How can a binder recognize a surface where greasy side chains lie among charges of both signs? The site considered here, on the tail terminator protein from Leucobacter, is mostly helical and sets methionine and leucine close to acids, arginines and a histidine. A partner has to cover the nonpolar atoms without leaving the polar ones stranded. All structures and binding effects described here are computed, not measured.

The target sequence: MSEFDAVRSLLADQPMLSGRVKDTAVTDRGEVVRDNYVVLFGAGPDELDDARYGSIPRPESDAEFEFPGRAVGTDPEAVRLILHAVRQVVGRKPLVAGRRCDPVVVDFDSVKVDNSVSPPLYFSDFWVRFWSRRA

The starting binder, a 94-residue minibinder: GLEITLDFMAALLDSDVFKNSNSATITDEDSTAEFDKDENGNASINIEAGRYLAMIDAIGDDEYKVFVYDEDSDTFSVYRLYKNDDGEWVLEEA

Backbone model:
């Protein structure tokens, strides 16, 4: 289980977010998902390598991770409910075999509107950060 | 149930602490409410009451939008909370 999978599990362990943590905001044909949910974005291989191992990648090194996420809702209040659930993971430790993870911190952006769809959707970006250290 | 949540919301909105404060945390026997008022006096309120979590925003004078998550049914619901012509609080599914 990777650091990403461990953070995904922390989110999905929240009752409100069980079944509402997604990999993408669109269907396989580009249709906008209209629901109350969270998307957690993984870092790309190059960004993950840089974040995890600093300037010189080393598999066993301590690394700081930052996973962007987005809370999405049909209403601004729904986004705030989703964010309330995301906030409950603050201070919990991702469980990764062979690693010692620090408790996560989460930074939150304000709620914004996506007027490119009708009715509008609402969203707020957040970032889950923690250190994953050698066991 | 939801009727218990209505009574709590009505009592909160009519309370001196809500009327006279910009922010507070209020705990009943089985419910907790937190509110914060913006620069125009418009309140945003969150409530935890048993299996319910609610986010409530002012949308007019004595009028609120109530968004509720029910942990037991795993559902979201939206209501309008307003004071009718007789001065009674009414919770109406939107």
């Amino acid at each position: 289980m990777s650091e990403f999978d461990a953070v995904r599990s922390l989110l999905a362990d929240q009752p409100m977010l069980s079944g509402r943590v997604k990999d993408t905001a669109v269907t396989d044909r580009g249709e906008v998902v209209r629901d109350n949910y969270v998307v957690l974005f993984g870092a790309g291989p190059d960004e993950l390598d840089d974040a995890r191992y600093g300037s010189i990648p080393r598999p066993e090194s301590d690394a700081e991770f930052e996973f962007p996420g987005r809370a999405v809702g049909t209403d601004p209040e729904a986004v705030r409910l989703i964010l309330h659930a995301v906030r409950q993971v603050v201070g919990r430790k991702p469980l990764v075999a062979g690693r010692r993870c620090d408790p996560v911190v989460v930074d939150f952006d304000s709620v914004k509107v996506d007027n490119s769809v009708s009715p509008p959707l609402y969203f707020s970006d957040f970032w889950v950060r923690f250190w994953s250290r050698r066991a | 149930g939801l009727e218990i949540t209505l009574d709590f919301m009505a009592a909160l909105l009519d309370s001196d602490v809500f009327k006279n404060s910009n922010s507070a945390t209020i705990t009943d026997e089985d419910s907790t409410a937190e509110f914060d008022k913006d620069e125009n006096g418009n309140a945003s309120i969150n409530i935890e009451a048993g299996r319910y979590l609610a986010m409530i925003d002012a949308i007019g004078d004595d009028e609120y939008k109530v968004f509720v998550y029910d942990e037991d049914s795993d559902t979201f619901s939206v209501y309008r909370l307003y004071k009718n012509d007789d001065g009674e609080w009414v919770l109406e599914e939107a």

The binder faces the site with four β-strands. Its L53, M55 and F67 rest on the target helix that carries E77, R80, L81 and H84, while its Y69 and F76 reach target M16. Each step mutates the template, the best design so far, and is judged against it.

S44V+Y52V in the binder likely makes a far poorer partner than the template. Both positions are peripheral: S44, on strand 3, grazes target R80, and Y52, on strand 4, has no consistent contact. Each loses a hydroxyl, but the variant settles into no reliable pose and the cause is unclear.

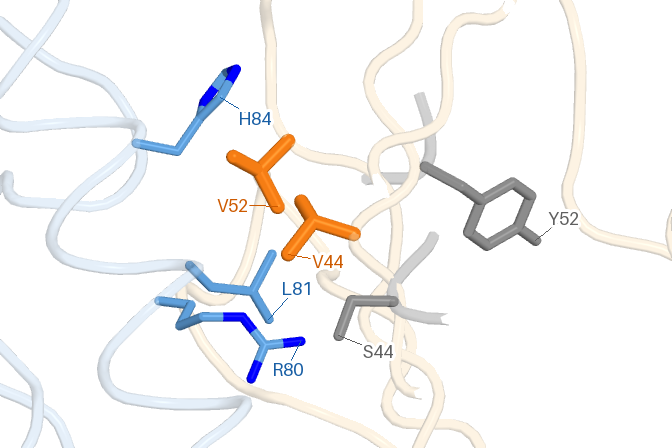
S44V+Y52V overlaid on the template's pose near target R80, L81 and H84, with old side chains gray, new ones orange and target residues blue. These views use one predicted model apiece and draw its polar contacts as dashes; the discussion ignores those that don't recur across predictions.

The S44V variant alone is predicted to bind much less avidly, again without a dependable pose. This mutation is therefore enough to do the damage. Valine may be a poor neighbor for the charged tip of target R80, although so light an original contact hardly explains so large a loss.

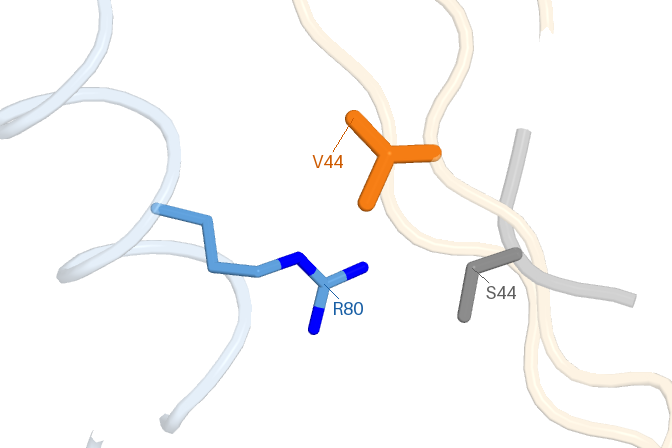
S44V overlaid on the template's pose beside target R80.

For A54E+F67Y, the predicted effect on binding is strongly unfavorable. Binder F67, on strand 5, lies against target D75, E77, A78 and L81, while A54, on strand 4, only brushes L81. The variant has no trustworthy placement. An added acid near an acidic patch or a longer aromatic side chain could be responsible, and the pair cannot be separated.

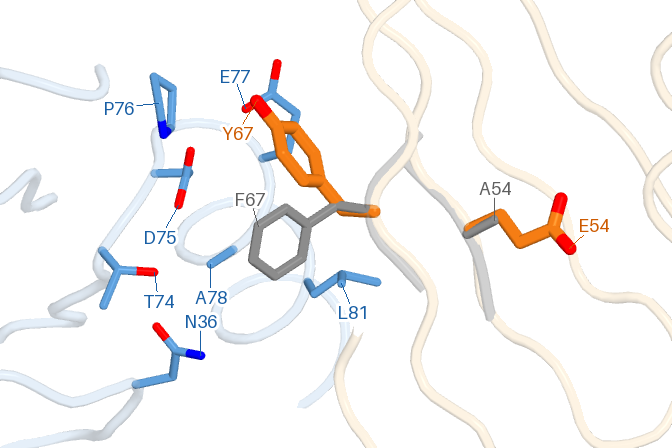
A54E+F67Y overlaid on the template's pose, with target D75, E77, A78 and L81.

F67H brings a large predicted loss of affinity. Histidine keeps a flat ring, but the model no longer docks with confidence. Its polar ring perhaps covers target A78 and L81 poorly without being positioned to form a compensating hydrogen bond.

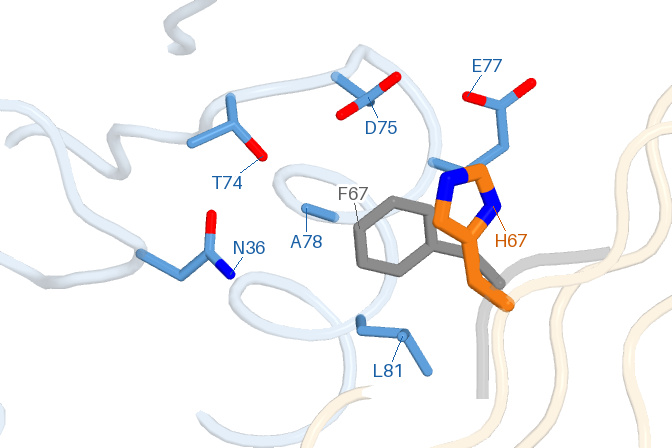
F67H overlaid on the template's pose among target D75, E77, A78 and L81.

With E48D+F76L, binding probably deteriorates. In the template, E48 on strand 3 hydrogen-bonds to target H84, and F76 on strand 6 nestles among target M16, R20, N36 and L81. Both replacements are smaller, so either reach or packing may suffer, but the uncertain pose cannot show which.

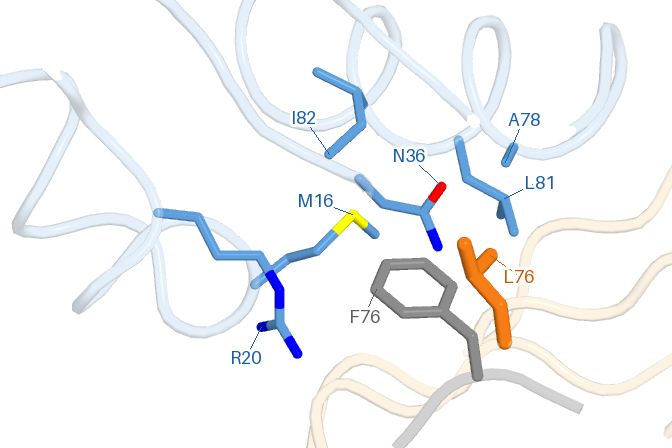
F76L overlaid on the template's pose, with target M16, R20, N36 and L81.

M55Y likely yields a much poorer binder. On strand 4, M55 stretches across target E77, R80, L81 and H84. A flexible methionine can follow the contour of a helix, whereas a rigid, wider ring may not fit. No convincing pose emerges for the tyrosine.

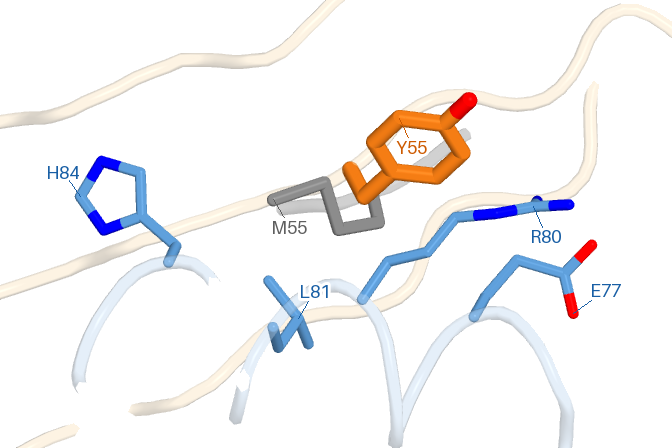
M55Y facing target E77, R80, L81 and H84.

The L53Q variant is predicted to bind more avidly, and it becomes the template. On strand 4, leucine packs against target L81 and H84, while glutamine only skims M16 and L81. Elsewhere, binder N46 gains a hydrogen bond to H84 and binder F67 loses touch with L81. The benefit may come from a small shift of the sheet that favors polar pairing, since the glutamine itself does little.

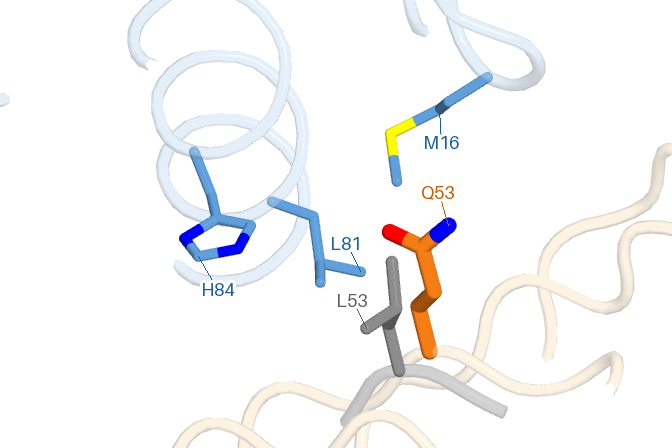
L53Q near target M16, L81 and H84.

The computed effect of M55Q+K65R is unfavorable. Binder Q55 touches target E77, R80 and L81 as methionine does. On strand 5, R65 retains the lysine's salt bridges to target D75 and E77 but not its packing on E77. That lost packing could matter, as could laying a polar amide over L81.

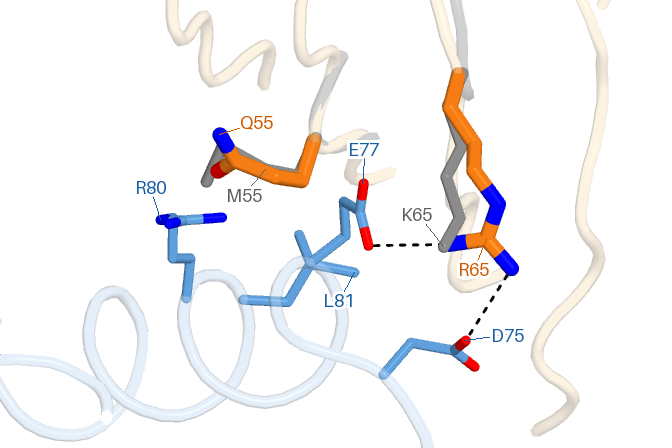
M55Q+K65R with target D75, E77, R80 and L81.

A54R+F76Y leads to a steep fall in predicted affinity, with no well-defined pose. One mutation puts a long cation where alanine scarcely meets target L81. The other adds a hydroxyl to the ring enclosed by target M16, R20, N36 and L81. Either might crowd the interface.

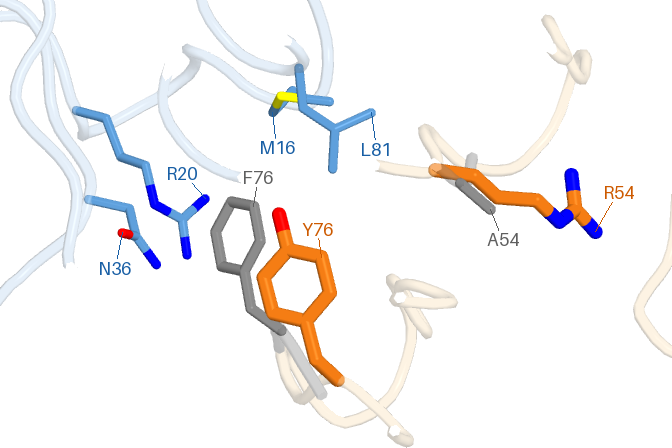
A54R+F76Y overlaid on the template's pose, with target M16, R20, N36 and L81.

For Q53F+M55Y, binding probably deteriorates sharply. Two rings replace a glutamine that hardly touches the target and a methionine lying on target E77, R80 and L81, and the pose becomes unreliable. M55Y is already damaging by itself on the starting design, so little can be said about F53.

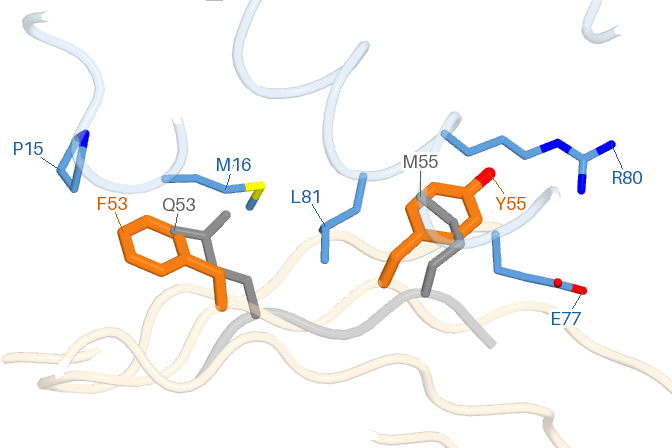
Q53F+M55Y near target M16, E77, R80 and L81.

F67T+D74N likely makes a better binder, and both mutations enter the template. Where phenylalanine only packs, T67 hydrogen-bonds to target D75 while touching E77, A78 and L81. Its hydroxyl and methyl seem suited to this border between polar and nonpolar surface. On strand 6, N74 gives up the aspartate's salt bridge to target R20 but keeps the backbone hydrogen bond. Binder K65 also gains packing on D75, and binder F76 on A78. This step alone cannot divide the credit.

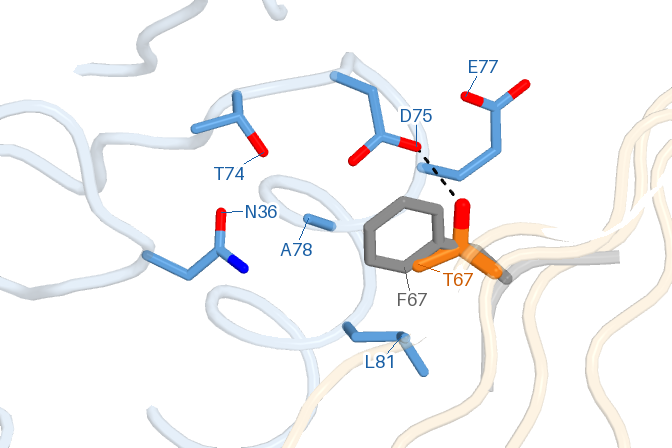
F67T among target D75, E77, A78 and L81.

The K65R+Y69F variant is expected to bind about as well as the template, which stays as it is. Binder R65 pairs with target E77 but lets go of D75. On strand 5, F69 loses the tyrosine's hydrogen bond to the backbone of target P15 and packs on both P15 and M16. Either both mutations are mild or their effects cancel.

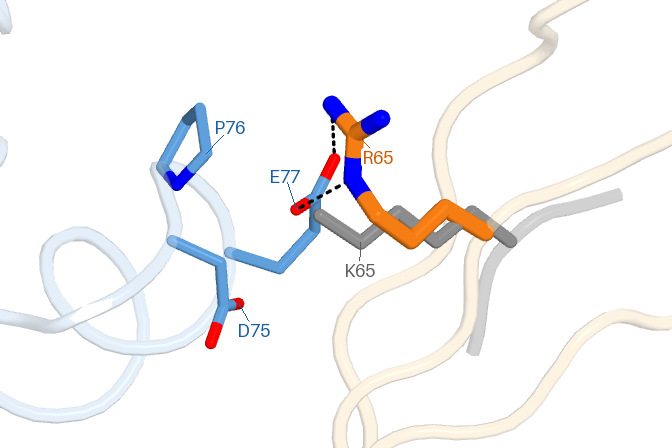
K65R beside target D75, P76 and E77.

E71D is predicted to be neutral for binding and is not retained. This binder loop residue rests on target P15, and the shorter aspartate barely reaches it. The contact appears to be worth little.

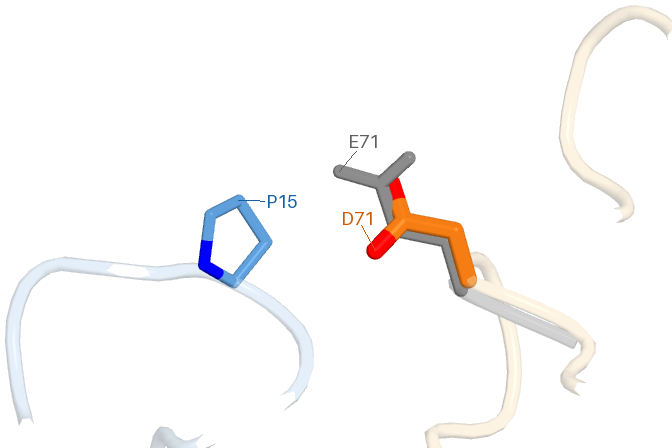
E71D next to target P15.

E71I also gives predicted parity and is set aside. Isoleucine makes no lasting contact with the target, and binder T67 slips off target L81. A hydrophobic side chain seems to gain nothing here, even with a proline nearby.

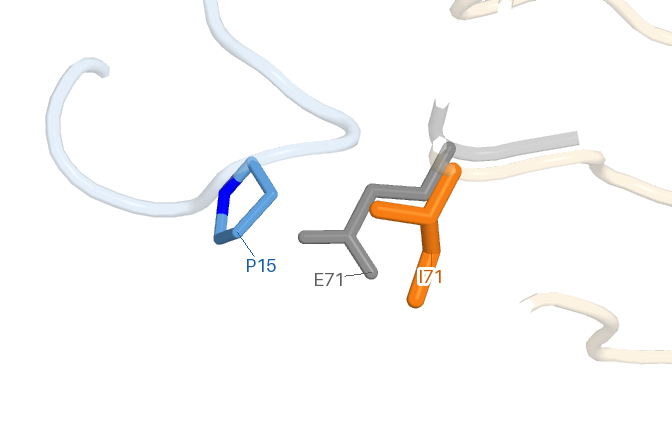
E71I next to target P15.

With T67F, binding probably weakens. The restored ring packs on target D75, E77 and A78 but lacks threonine's hydrogen bond to D75 and its contact with L81. Binder F76 loses A78, and a new hydrogen bond from binder N74 to target R20 does not make up the difference. This reversal isolates the threonine as a contributor, while the worth of D74N alone remains unknown.

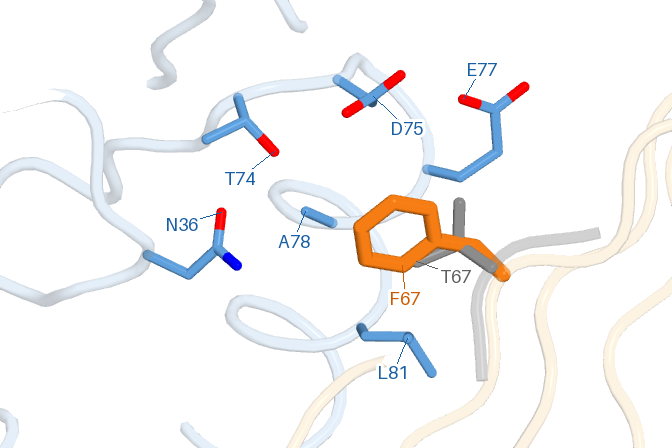
T67F among target D75, E77, A78 and L81.

F76R likely produces a far poorer binder, one with no credible pose. The phenylalanine is surrounded by target M16, R20, N36, A78 and L81. Arginine would bring a charge into this largely nonpolar hollow and next to R20, a plausible reason for the loss.

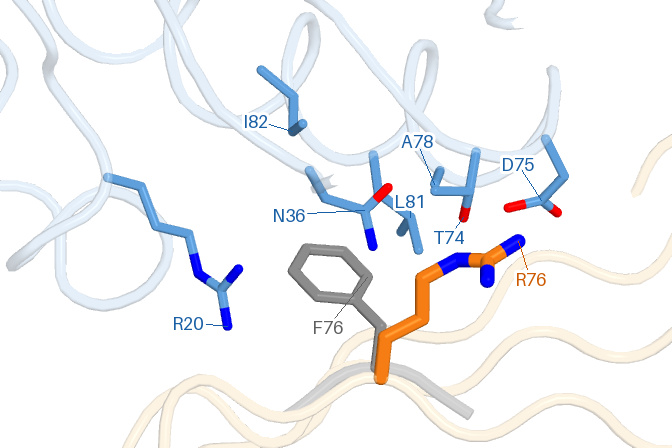
F76R overlaid on the template's pose, with target R20, N36, A78 and L81.

The Y69W variant is predicted to bind more tightly and takes over as the template. Tryptophan trades tyrosine's hydrogen bond to the target P15 backbone for packing on both P15 and M16, and binder N74 adds a hydrogen bond to target R20. Phenylalanine touches the same two residues without a net gain when paired with K65R, so the broader indole surface may be what counts.

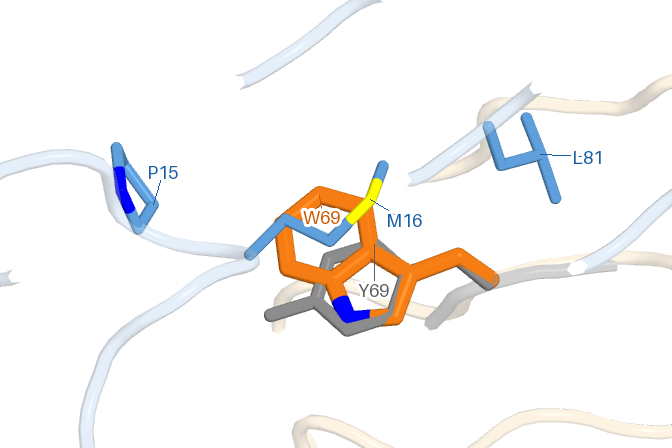
Y69W with target P15, M16 and L81.

On this template, the modelled effect of S44V is unfavorable. Binder S44 now hydrogen-bonds to target R80, against which valine can only pack. Also lost are the hydrogen bond from binder E48 to target H84, the salt bridge from binder D57 to R80, and the packing of binder K65 on target E77. The serine apparently helps organize a polar network, consistent with the earlier losses at this position.

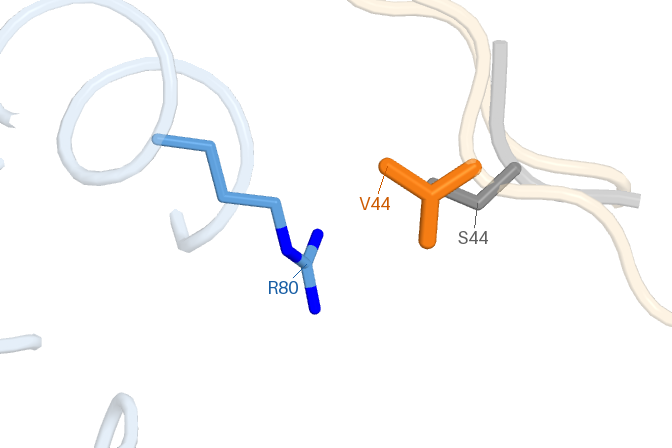
S44V beside target R80.

I56G leaves predicted affinity about level and is not adopted. The strand 4 isoleucine has no steady contact with the target, and glycine only grazes target E77 and R80. Binder F76 exchanges target A78 for I82, and binder S44 loses its hydrogen bond to R80. That bond alone therefore seems dispensable, and valine's cost at position 44 may lie in the wider disturbance.

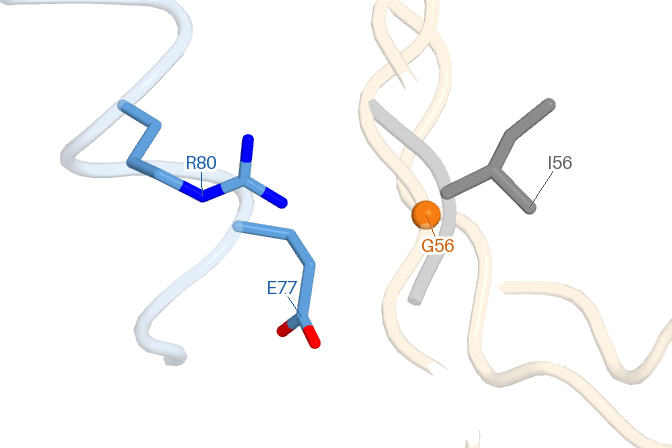
I56G near target E77 and R80.

The best design overall carries L53Q+F67T+Y69W+D74N. It is predicted to bind far better than the starting binder, and its interface is modelled with confidence.

The final sequence: GLEITLDFMAALLDSDVFKNSNSATITDEDSTAEFDKDENGNASINIEAGRYQAMIDAIGDDEYKVTVWDEDSNTFSVYRLYKNDDGEWVLEEA

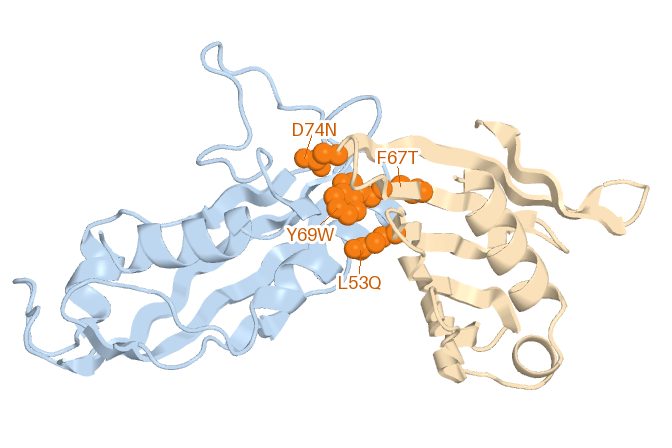
The final complex, with the target pale blue, the binder pale orange and the side chains that differ from the start as orange spheres.

For this target, the predictions favor a few well-fitted nonpolar side chains ringed by polar partners. In the binder, the nonpolar anchors are a phenylalanine at 76 in the hollow between target M16 and L81, a flexible methionine at 55 across the helix, and a broad tryptophan at 69 over target P15 and M16. Position 67 does best with a small threonine that bonds to target D75, and position 53 with glutamine rather than leucine. Around the rim, the favored design pairs binder S44 and D57 with target R80, binder E48 with target H84, binder K65 with target D75 and E77, and binder N74 with target R20 and the S18 backbone. Binder positions 56 and 71 appear tolerant. The models argue against valine at 44, tyrosine at 55, the aromatic rings tried at 67, and arginine at 76.